User: The target is a bacteriocin immunity protein from a Bacillota bacterium.

Target sequence: MKAALENLRNQVLSIAGKYSASKKRAELEQAFELLAAELYRPHVQSQRVMQLLRGILKAQPGSAKEINKFLTNSKVARAMSAGSNFHLNE

Starting antibody Fv, numbered sequentially along each chain: VH: EVQLVESGGGVVQPGGSLRLSCVASGFPISNSIMNWVRQAPGKGLEWVAFVFESGSVQYYAESVRGRFTISRDDSKNTVFLQMDSLRPEDTAIYYCAKIESHDDDDDPRLAFDHWGQGTLVTVSS VL: QSALTQPASVSGSPGQSITISCTGTSSDVDYGKSVSWYRQHPGEAPKAIIFDDSKRPSGISNRFSGSKFGNTASLTISGLQAEDEADYYCAAKLVFGGTLFGGGTKVTVL

Structure prediction before any mutation:
């Protein structure tokens, strides 16, 4: 989990870092702090994880591949499977 | 060695229901994102639905949302597609397909690496 | 979001190279950046031949190559052979959606 979160964060901030305003970078860093906090909870709320990832993707569209990679990580999928059922398009 | 076998297709009237099954062998589905993809006769491929590992997150094409339900039973190594309120435009071969999950060090393929041979659903009066 | 755009058909003679284009539109949030390609012989299930834009699964001939520039992916088949006659689909996995497929390209070997 820690390695997957750090890889996603580093890749997204690397994509952002050349041309992003410092406010955008601060918003991305806060989103990653909230994402980590949710994924380390005993009962992960998949809806909150997906909302945070949607916010990251909207702020940095170039991160689409890395967010897809994160969501297909077996540790991430397992953590989200311990929560309640969630329909992604509801 | 990896196999996906679909079943449960048939002929049904508009408004009817069918339940498709996809039995996997050679791998545990608990390690895969399972998908349904359909192909109308003489037409292209259309993604229908997926379910994440262990069933907690599901997603549907807009054309089937509210009518179809994807589920999995990892103890039976089986994925299901419950199809309700069927329409003539749902007529297609329905394929079961998987996207492989990865460890931290692997890059995901984000591609359907194995497909079943499909099961035919015909919706006609 | 519309499907990925492919030519309806492409033809070539044995031994030639052909290229199939696959063009997506820039979209807001859900457009994936990774493209895969599938070959489907008549009456058979599709089979993956390219993933992650340019990588080949084990057992796929190096006559198949993939590339991507901007919103256009390309599949090139070199040394065209009779068994290459099939339908070919490009696809992209969306982040918060399923998979978008192209409309398919029928390859004819003359």
């Amino acid at each position: 989990m820690k390695a997957a979160l750090e890889n996603l964060r580093n890749q997204v901030l690397s994509i952002a870092g050349k041309y992003s305003a410092s406010k955008k970078r601060a918003e991305l860093e806060q989103a990653f702090e909230l994402l980590a906090a949710e994924l380390y909870r005993p009962h992960v709320q998949s809806q909150r994880v997906m909302q945070l990832l949607r916010g990251i993707l909207k702020a940095q569209p170039g991160s689409a591949k890395e967010i897809n990679k994160f969501l297909t990580n077996s540790k991430v999928a397992r953590a989200m499977s311990a929560g309640s059922n969630f329909h992604l398009n509801e | 060695e990896v196999q996906l076998v679909e079943s449960g297709g048939g002929v049904v009237q508009p408004g009817g229901s069918l339940r498709l099954s996809c039995v996997a062998s050679g791998f545990p589905i608990s390690n895969s994102i399972m998908n349904w993809v359909r192909q109308a006769p003489g037409k292209g491929l259309e993604w229908v639905a997926f379910v994440f590992e262990s069933g907690s997150v599901q997603y549907y094409a807009e054309s089937v949302r509210g009518r179809f339900t994807i589920s999995r039973d990892d103890s039976k190594n089986t994925v299901f597609l419950q199809m309700d309120s069927l329409r003539p435009e749902d007529t297609a071969i329905y394929y079961c397909a998987k996207i492989e999950s990865h460890d931290d060090d692997d890059d995901p393929r984000l591609a359907f690496d194995h497909w079943g041979q499909g099961t035919l659903v015909t919706v006609s009066s | 979001q519309s499907a990925l755009t492919q030519p309806a058909s492409v033809s070539g003679s044995p031994g030639q190279s052909i290229t199939i284009s696959c063009t997506g539109t820039s979209s807001d949030v859900d457009y994936g950046k990774s493209v895969s390609w599938y070959r489907q012989h008549p009456g058979e299930a599709p089979k993956a031949i390219i993933f992650d834009d340019s990588k080949r699964p084990s057992g796929i001939s190096n006559r198949f190559s993939g590339s991507k520039f901007g919103n256009t992916a390309s599949l090139t088949i070199s040394g065209l052979q009779a068994e290459d006659e099939a339908d070919y689909y490009c696809a992209a996995k969306l982040v918060f959606g399923g998979t978008l497929f192209g409309g398919g390209t029928k390859v004819t070997v003359l």

All structures and binding effects here are computational predictions, with no experimental measurements behind them.

What happens to affinity when heavy-chain Asp105Pro is introduced?

Model: Predicted affinity falls. Asp105, in CDR-H3, has no steady target contact, and the proline variant cannot be placed with confidence. No lost contact explains this, though proline may restrict the loop's shape. The starting design remains the incumbent, the best so far.

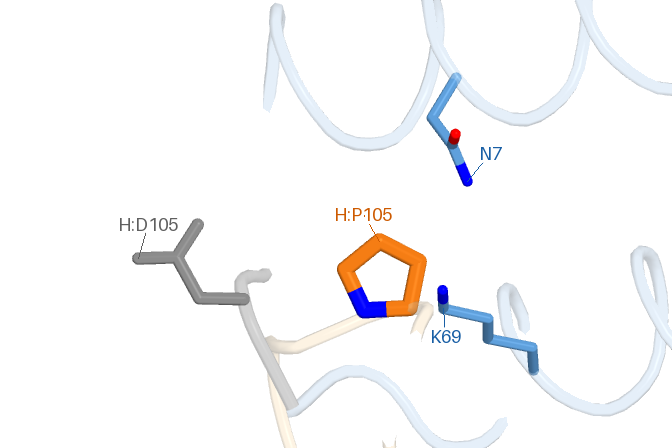
Heavy-chain Asp105Pro, overlaid on the earlier pose near target Asn7 and Lys69, with the old side chain gray, the new one orange and target residues blue. Here and below, any dashes link polar atoms that lie close in one sampled model; the text follows the consensus of the predictions, so the two can differ.

User: Does heavy-chain Leu110Lys leave binding intact?

Model: No, it is predicted to impair binding. Leu110, also in CDR-H3, rests against target Asn68 and Thr72, whereas lysine yields no reliable pose. A positive charge probably suits this lysine-rich stretch of the target poorly. Leucine stays.

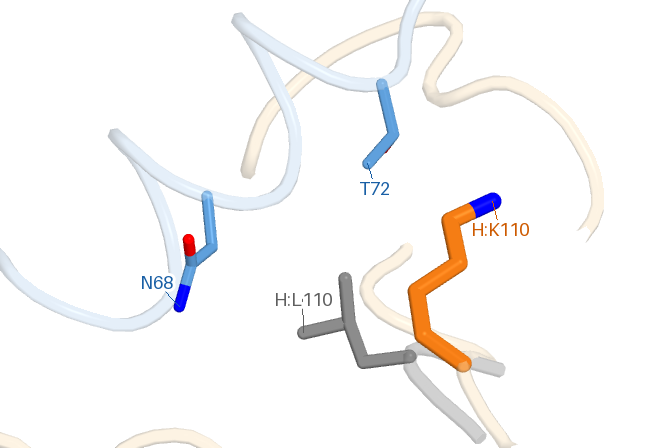
Heavy-chain Leu110Lys, overlaid on the earlier pose beside target Asn68 and Thr72.

User: Heavy-chain Pro108Ala would impair recognition of the target. True?

Model: Not true; modelled recognition stays about steady. Alanine touches target Lys69 just as proline does, and light-chain Asp52 gains a salt bridge to that lysine. The proline ring seems dispensable, but with no clear gain the incumbent stands.

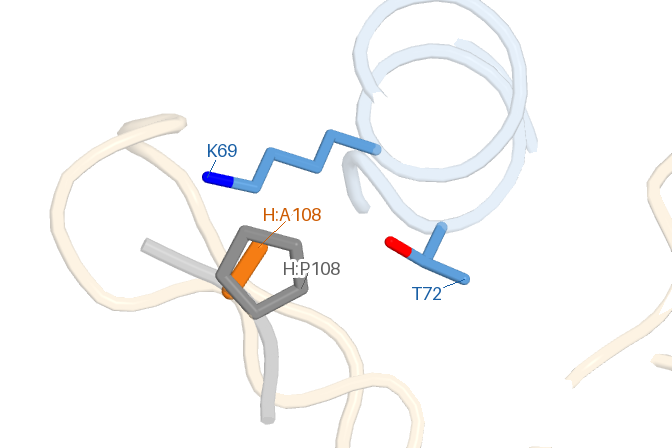
Heavy-chain Pro108Ala with target Lys69 and Thr72.

User: I'm tempted to drop heavy-chain Asp107Tyr. Would that mean missing a better binder?

Model: No, drop it; predicted binding declines. Asp107 in CDR-H3 forms a salt bridge with target Lys69, and with tyrosine the binding pose becomes uncertain. A bulky neutral ring presumably cannot replace that charge pairing.

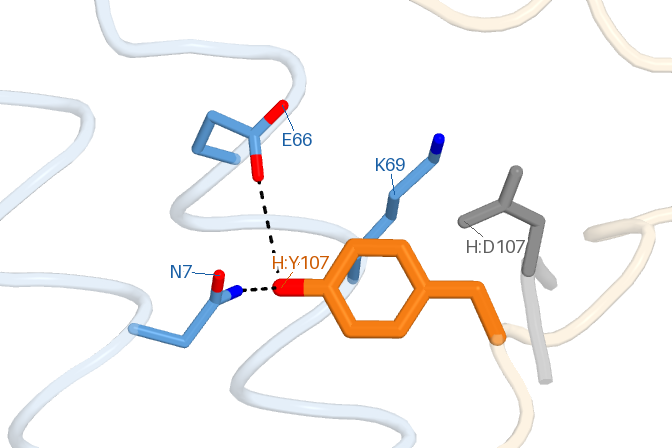
Heavy-chain Asp107Tyr with target Asn7, Glu66 and Lys69.

User: Before I order heavy-chain Phe50Leu with light-chain Lys93Leu, does the pair hurt binding?

Model: No, it is predicted to help, and this variant becomes the incumbent. In CDR-H2, Phe50 only grazes target Leu88, and leucine makes no lasting contact. In CDR-L3, position 93 trades a backbone hydrogen bond to target Asn68 for packing against it. Heavy-chain Leu110 picks up target Lys69, while light-chain Val95 loses target Ile67. Removing a positive charge near the target's lysines may help, but neither substitution is isolated.

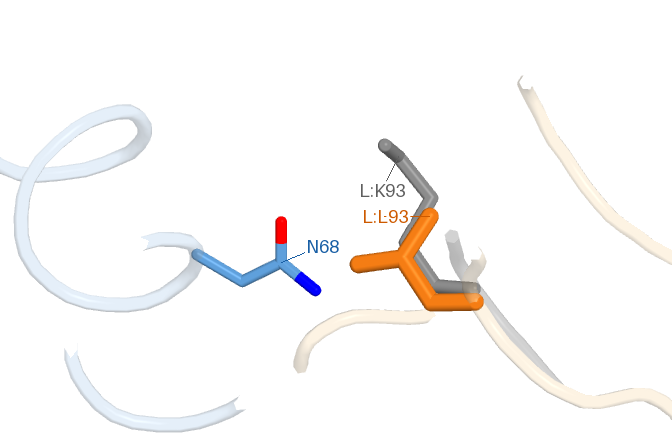
Light-chain Lys93Leu with target Asn68.

User: Does heavy-chain Gln58Arg with Ser101Leu do anything to binding at all?

Model: Yes, it strengthens predicted binding, and both substitutions are carried forward. Neither glutamine nor arginine at 58 holds a steady contact in this comparison. In CDR-H3, Ser101 touches only target Ser74, whereas leucine also reaches target Thr72 and Ala77. Light-chain Val95 gains a backbone hydrogen bond to target Asn68 and contact with Thr72, though light-chain Phe96 loses target Leu53. The broader nonpolar packing at 101 is a plausible cause, but the credit cannot be divided.

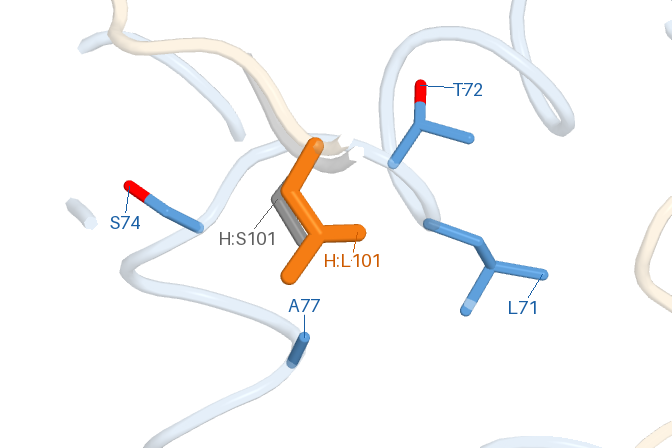
Heavy-chain Ser101Leu with target Leu71, Thr72, Ser74 and Ala77.

User: What happens to affinity with light-chain Asp52Lys?

Model: Computed affinity falls sharply. Asp52 in CDR-L2 forms a salt bridge with target Lys65, and the lysine variant has no dependable pose. Reversing the charge likely turns attraction into repulsion, so aspartate stays.

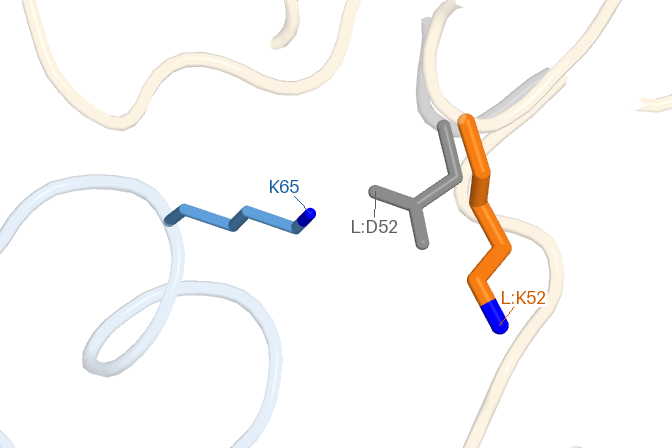
Light-chain Asp52Lys with target Lys65.

User: Does heavy-chain Leu110Gln with light-chain Tyr31Ile leave binding intact?

Model: No, predicted binding is badly impaired. Leu110 lies against target Asn68, Lys69 and Thr72; glutamine keeps Asn68 and hydrogen-bonds to Thr72, but loses Lys69. In CDR-L1, Tyr31 has a backbone hydrogen bond with target Gly62, while isoleucine makes no steady contact. The new polar bond apparently cannot offset these losses, and neither substitution is kept.

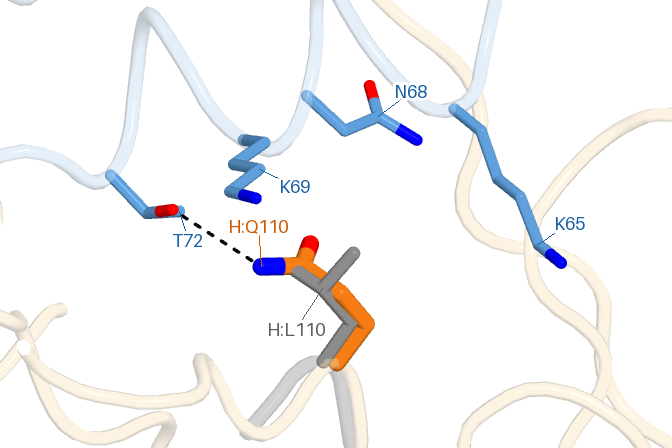
Heavy-chain Leu110Gln with target Lys65, Asn68, Lys69 and Thr72.

User: Light-chain Phe96Trp would impair recognition. True?

Model: True, modelled recognition is greatly impaired. Phe96 in CDR-L3 sits against target Leu57, Ala64, Ile67 and Leu71, a hydrophobic patch on the helices. Tryptophan gives up Ala64 and reaches target Met50 and Arg54. The contacts alone don't explain so large a drop; the bigger ring may fit the patch poorly. Phenylalanine stays.

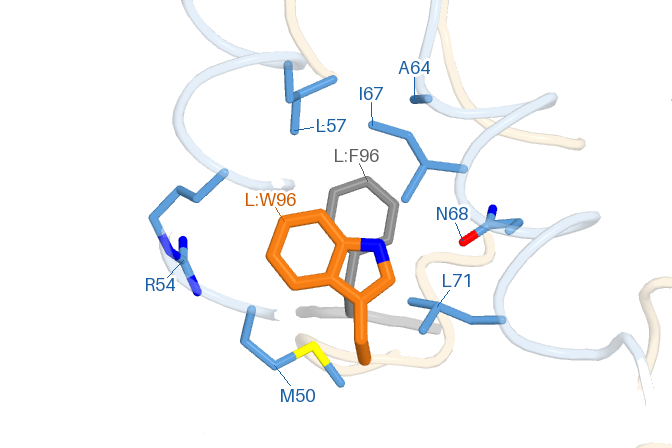
Light-chain Phe96Trp with target Met50, Arg54, Leu57, Ala64, Ile67 and Leu71.

User: Would dropping heavy-chain Leu101Ile with light-chain Tyr31His mean missing a better binder?

Model: No, drop it; binding is expected to decline. Isoleucine keeps target Ser74 and Ala77 but loses Thr72, as does light-chain Val95. Histidine touches target Pro61 in place of the backbone bond to Gly62. Isoleucine's branching near the backbone may alter its reach, though either substitution could be responsible.

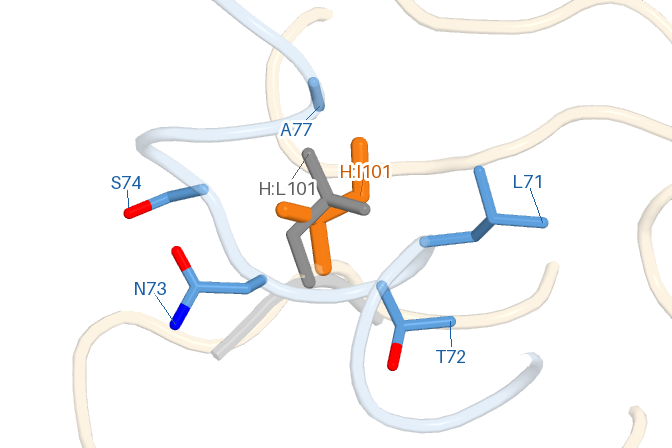
Heavy-chain Leu101Ile with target Leu71, Thr72, Ser74 and Ala77.

User: Before heavy-chain Phe52Ala with His102Asn goes on the order sheet, does it hurt binding?

Model: Yes, predicted binding suffers severely, and the incumbent holds. Phe52 in CDR-H2 covers target Leu71 and Met80. His102 in CDR-H3 hydrogen-bonds to target Lys69, Thr72, Asn73 and Ser74, largely through their backbone. The variant cannot be confidently positioned. Shrinking both side chains probably weakens two anchors at once.

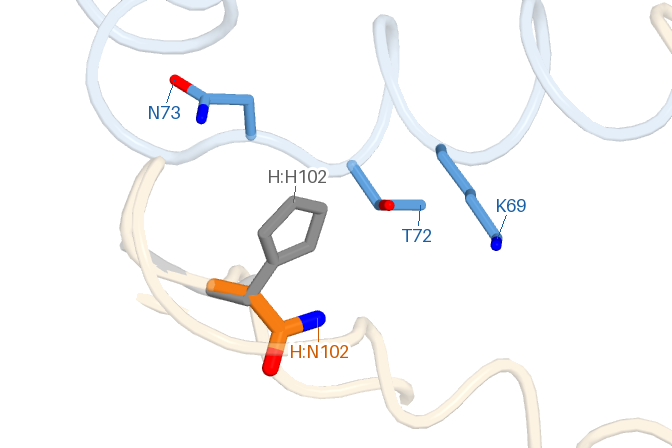
Heavy-chain His102Asn with target Lys69, Thr72 and Asn73.

User: Does heavy-chain Leu110Met with light-chain Tyr31Thr do anything to binding?

Model: Yes, it weakens computed binding, so it is set aside. Methionine retains only target Asn68, losing Lys69 and Thr72, and threonine loses the backbone bond to target Gly62. Hydrophobicity alone may not suffice at 110, where leucine's branched shape seems to fit, but the change at 31 clouds that inference.

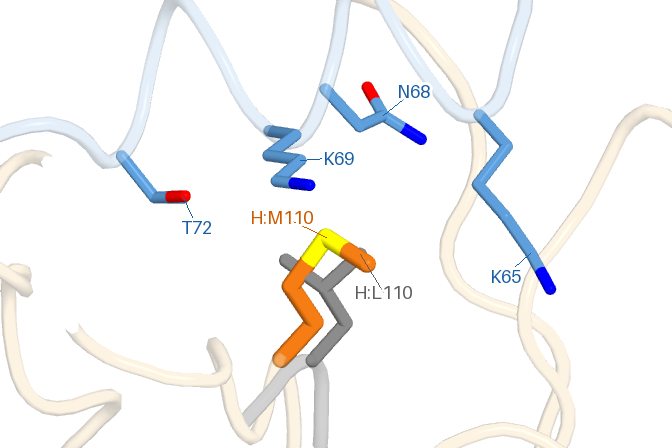
Heavy-chain Leu110Met with target Lys65, Asn68, Lys69 and Thr72.

User: What happens to affinity when heavy-chain Val57Ile and light-chain Val95Asn are introduced?

Model: Predicted affinity falls steeply, and both valines stay. In CDR-H2, isoleucine keeps valine's contact with target Met50 and adds Ser46. In CDR-L3, Val95 nestles against target Asn68, Leu71 and Thr72, with a backbone hydrogen bond to Asn68; asparagine touches only target Leu57. Neighboring contacts shift too. A polar group disturbing this packing is the likelier culprit, although it is not isolated.

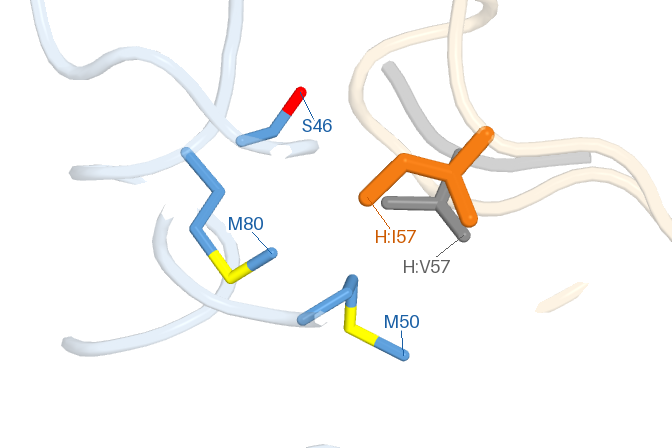
Heavy-chain Val57Ile with target Ser46, Met50 and Met80.

User: Does heavy-chain Asp104Gln with light-chain Gly32Phe leave binding intact?

Model: No, modelled binding is heavily impaired, and the pair is rejected. Asp104 hydrogen-bonds to target Asn73 and forms a salt bridge with Lys75, while Gly32 in CDR-L1 bonds backbone to backbone with target Lys65. No trustworthy pose emerges for the variant. Glutamine removes the charge, and phenylalanine may crowd a close backbone approach; either could matter.

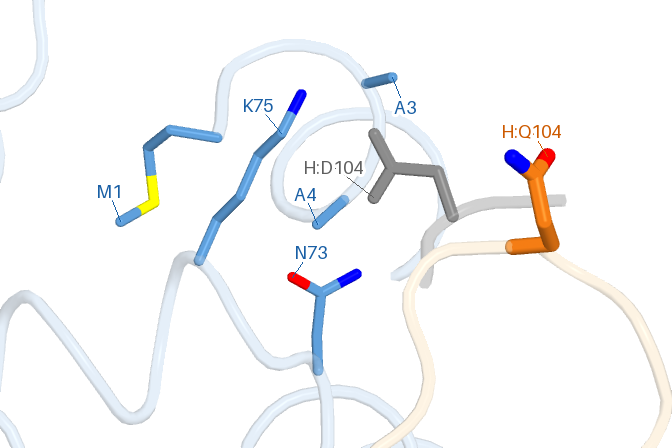
Heavy-chain Asp104Gln with target Ala3, Ala4, Asn73 and Lys75.

User: Heavy-chain His102Ile with light-chain Gly32Ser would impair recognition. True?

Model: True, predicted recognition is far poorer, and the incumbent stands. His102's network with target Lys69, Thr72, Asn73 and Ser74, and Gly32's bond to target Lys65, give way to an uncertain pose. Isoleucine's side chain cannot hydrogen-bond, and even serine may be too large at 32. Both positions look sensitive, but neither is changed alone.

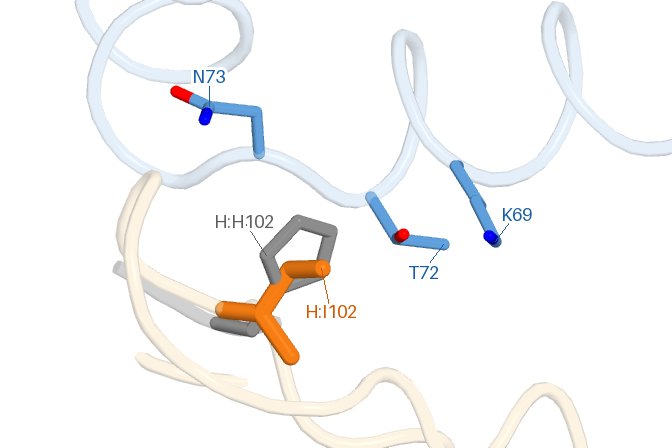
Heavy-chain His102Ile with target Lys69, Thr72 and Asn73.

User: If I drop heavy-chain Phe52Ile with Tyr59Ser, would I miss a better binder?

Model: No, drop it; predicted binding declines. Isoleucine touches target Ala77 instead of Leu71 and Met80. Tyr59 lies against target Met50 and Arg54 and hydrogen-bonds to the latter, while serine holds no steady contact. Heavy-chain Glu53 and Ser56 gain contacts with target Arg78 and Ser81 respectively, but these apparently cannot make up for two lost aromatic rings.

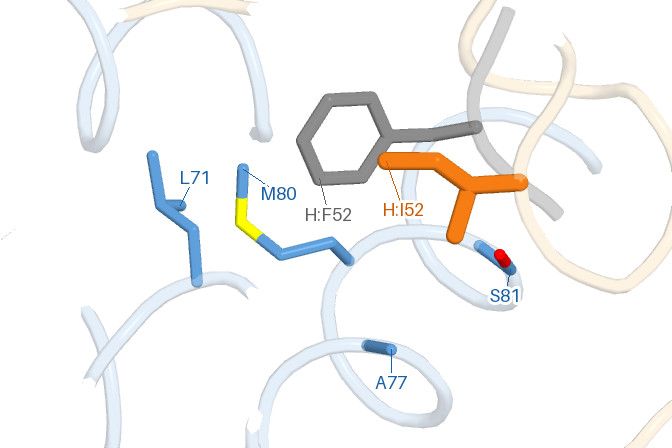
Heavy-chain Phe52Ile with target Leu71, Ala77, Met80 and Ser81.

User: Before I order light-chain Gly97Leu, does it hurt binding?

Model: No, it is predicted to help, and it joins the incumbent. Gly97 in CDR-L3 has no steady contact, whereas leucine leans on target Arg54, probably using the nonpolar stretch of that side chain. Light-chain Leu94 also gains contact with target Ala64, and heavy-chain Asp104 with target Lys75.

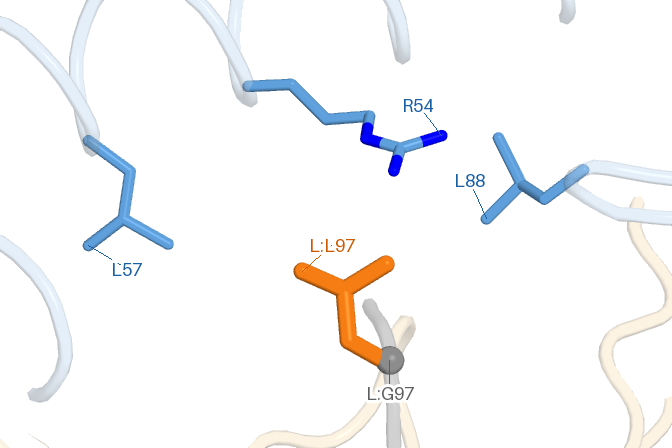
Light-chain Gly97Leu with target Arg54, Leu57 and Leu88.

User: Which design is best overall?

Model: That variant, which carries heavy-chain Phe50Leu, Gln58Arg and Ser101Leu, and light-chain Lys93Leu and Gly97Leu. It is predicted to bind far better than the starting design, with moderate confidence in the modelled interface.

Final sequence: VH: EVQLVESGGGVVQPGGSLRLSCVASGFPISNSIMNWVRQAPGKGLEWVALVFESGSVRYYAESVRGRFTISRDDSKNTVFLQMDSLRPEDTAIYYCAKIELHDDDDDPRLAFDHWGQGTLVTVSS VL: QSALTQPASVSGSPGQSITISCTGTSSDVDYGKSVSWYRQHPGEAPKAIIFDDSKRPSGISNRFSGSKFGNTASLTISGLQAEDEADYYCAALLVFLGTLFGGGTKVTVL

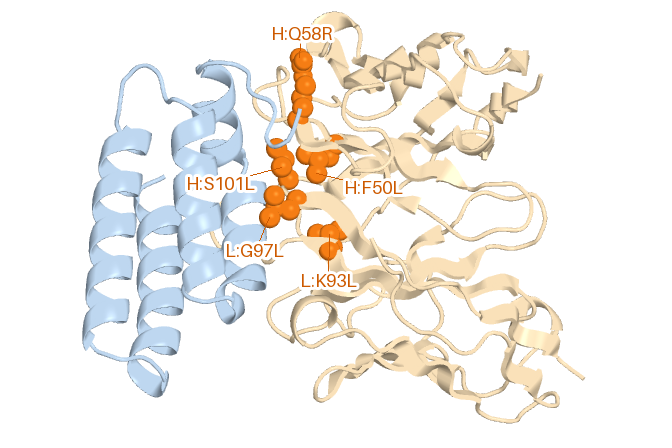
The final complex, with the target pale blue, the binder pale orange and side chains that differ from the start as orange spheres.

User: What does this target want from a binder?

Model: The predictions favor well-fitted nonpolar side chains on its helices. Light-chain Val95 and Phe96 and heavy-chain Phe52 cover the area around target Met50, Ile67, Leu71 and Met80. Leucines suit heavy-chain 101 and 110, beside target Thr72, and light-chain 97, beside target Arg54.

They also favor acidic partners for the target's lysines: light-chain Asp52 for Lys65, heavy-chain Asp104 for Lys75 and, at least in the starting design, heavy-chain Asp107 for Lys69. Heavy-chain His102 supplies hydrogen bonds around target Thr72, light-chain Gly32 meets the backbone of target Lys65, and heavy-chain Arg58 through Tyr60 line the target loop from Phe86 to Asn89 in the final model.

They disfavor lysine at light-chain 52 or heavy-chain 110, tryptophan at light-chain 96, proline at heavy-chain 105 and tyrosine at heavy-chain 107. On the weaker evidence of paired substitutions, they also argue against replacing heavy-chain Phe52, Tyr59 or His102, or light-chain Tyr31, Gly32 or Val95.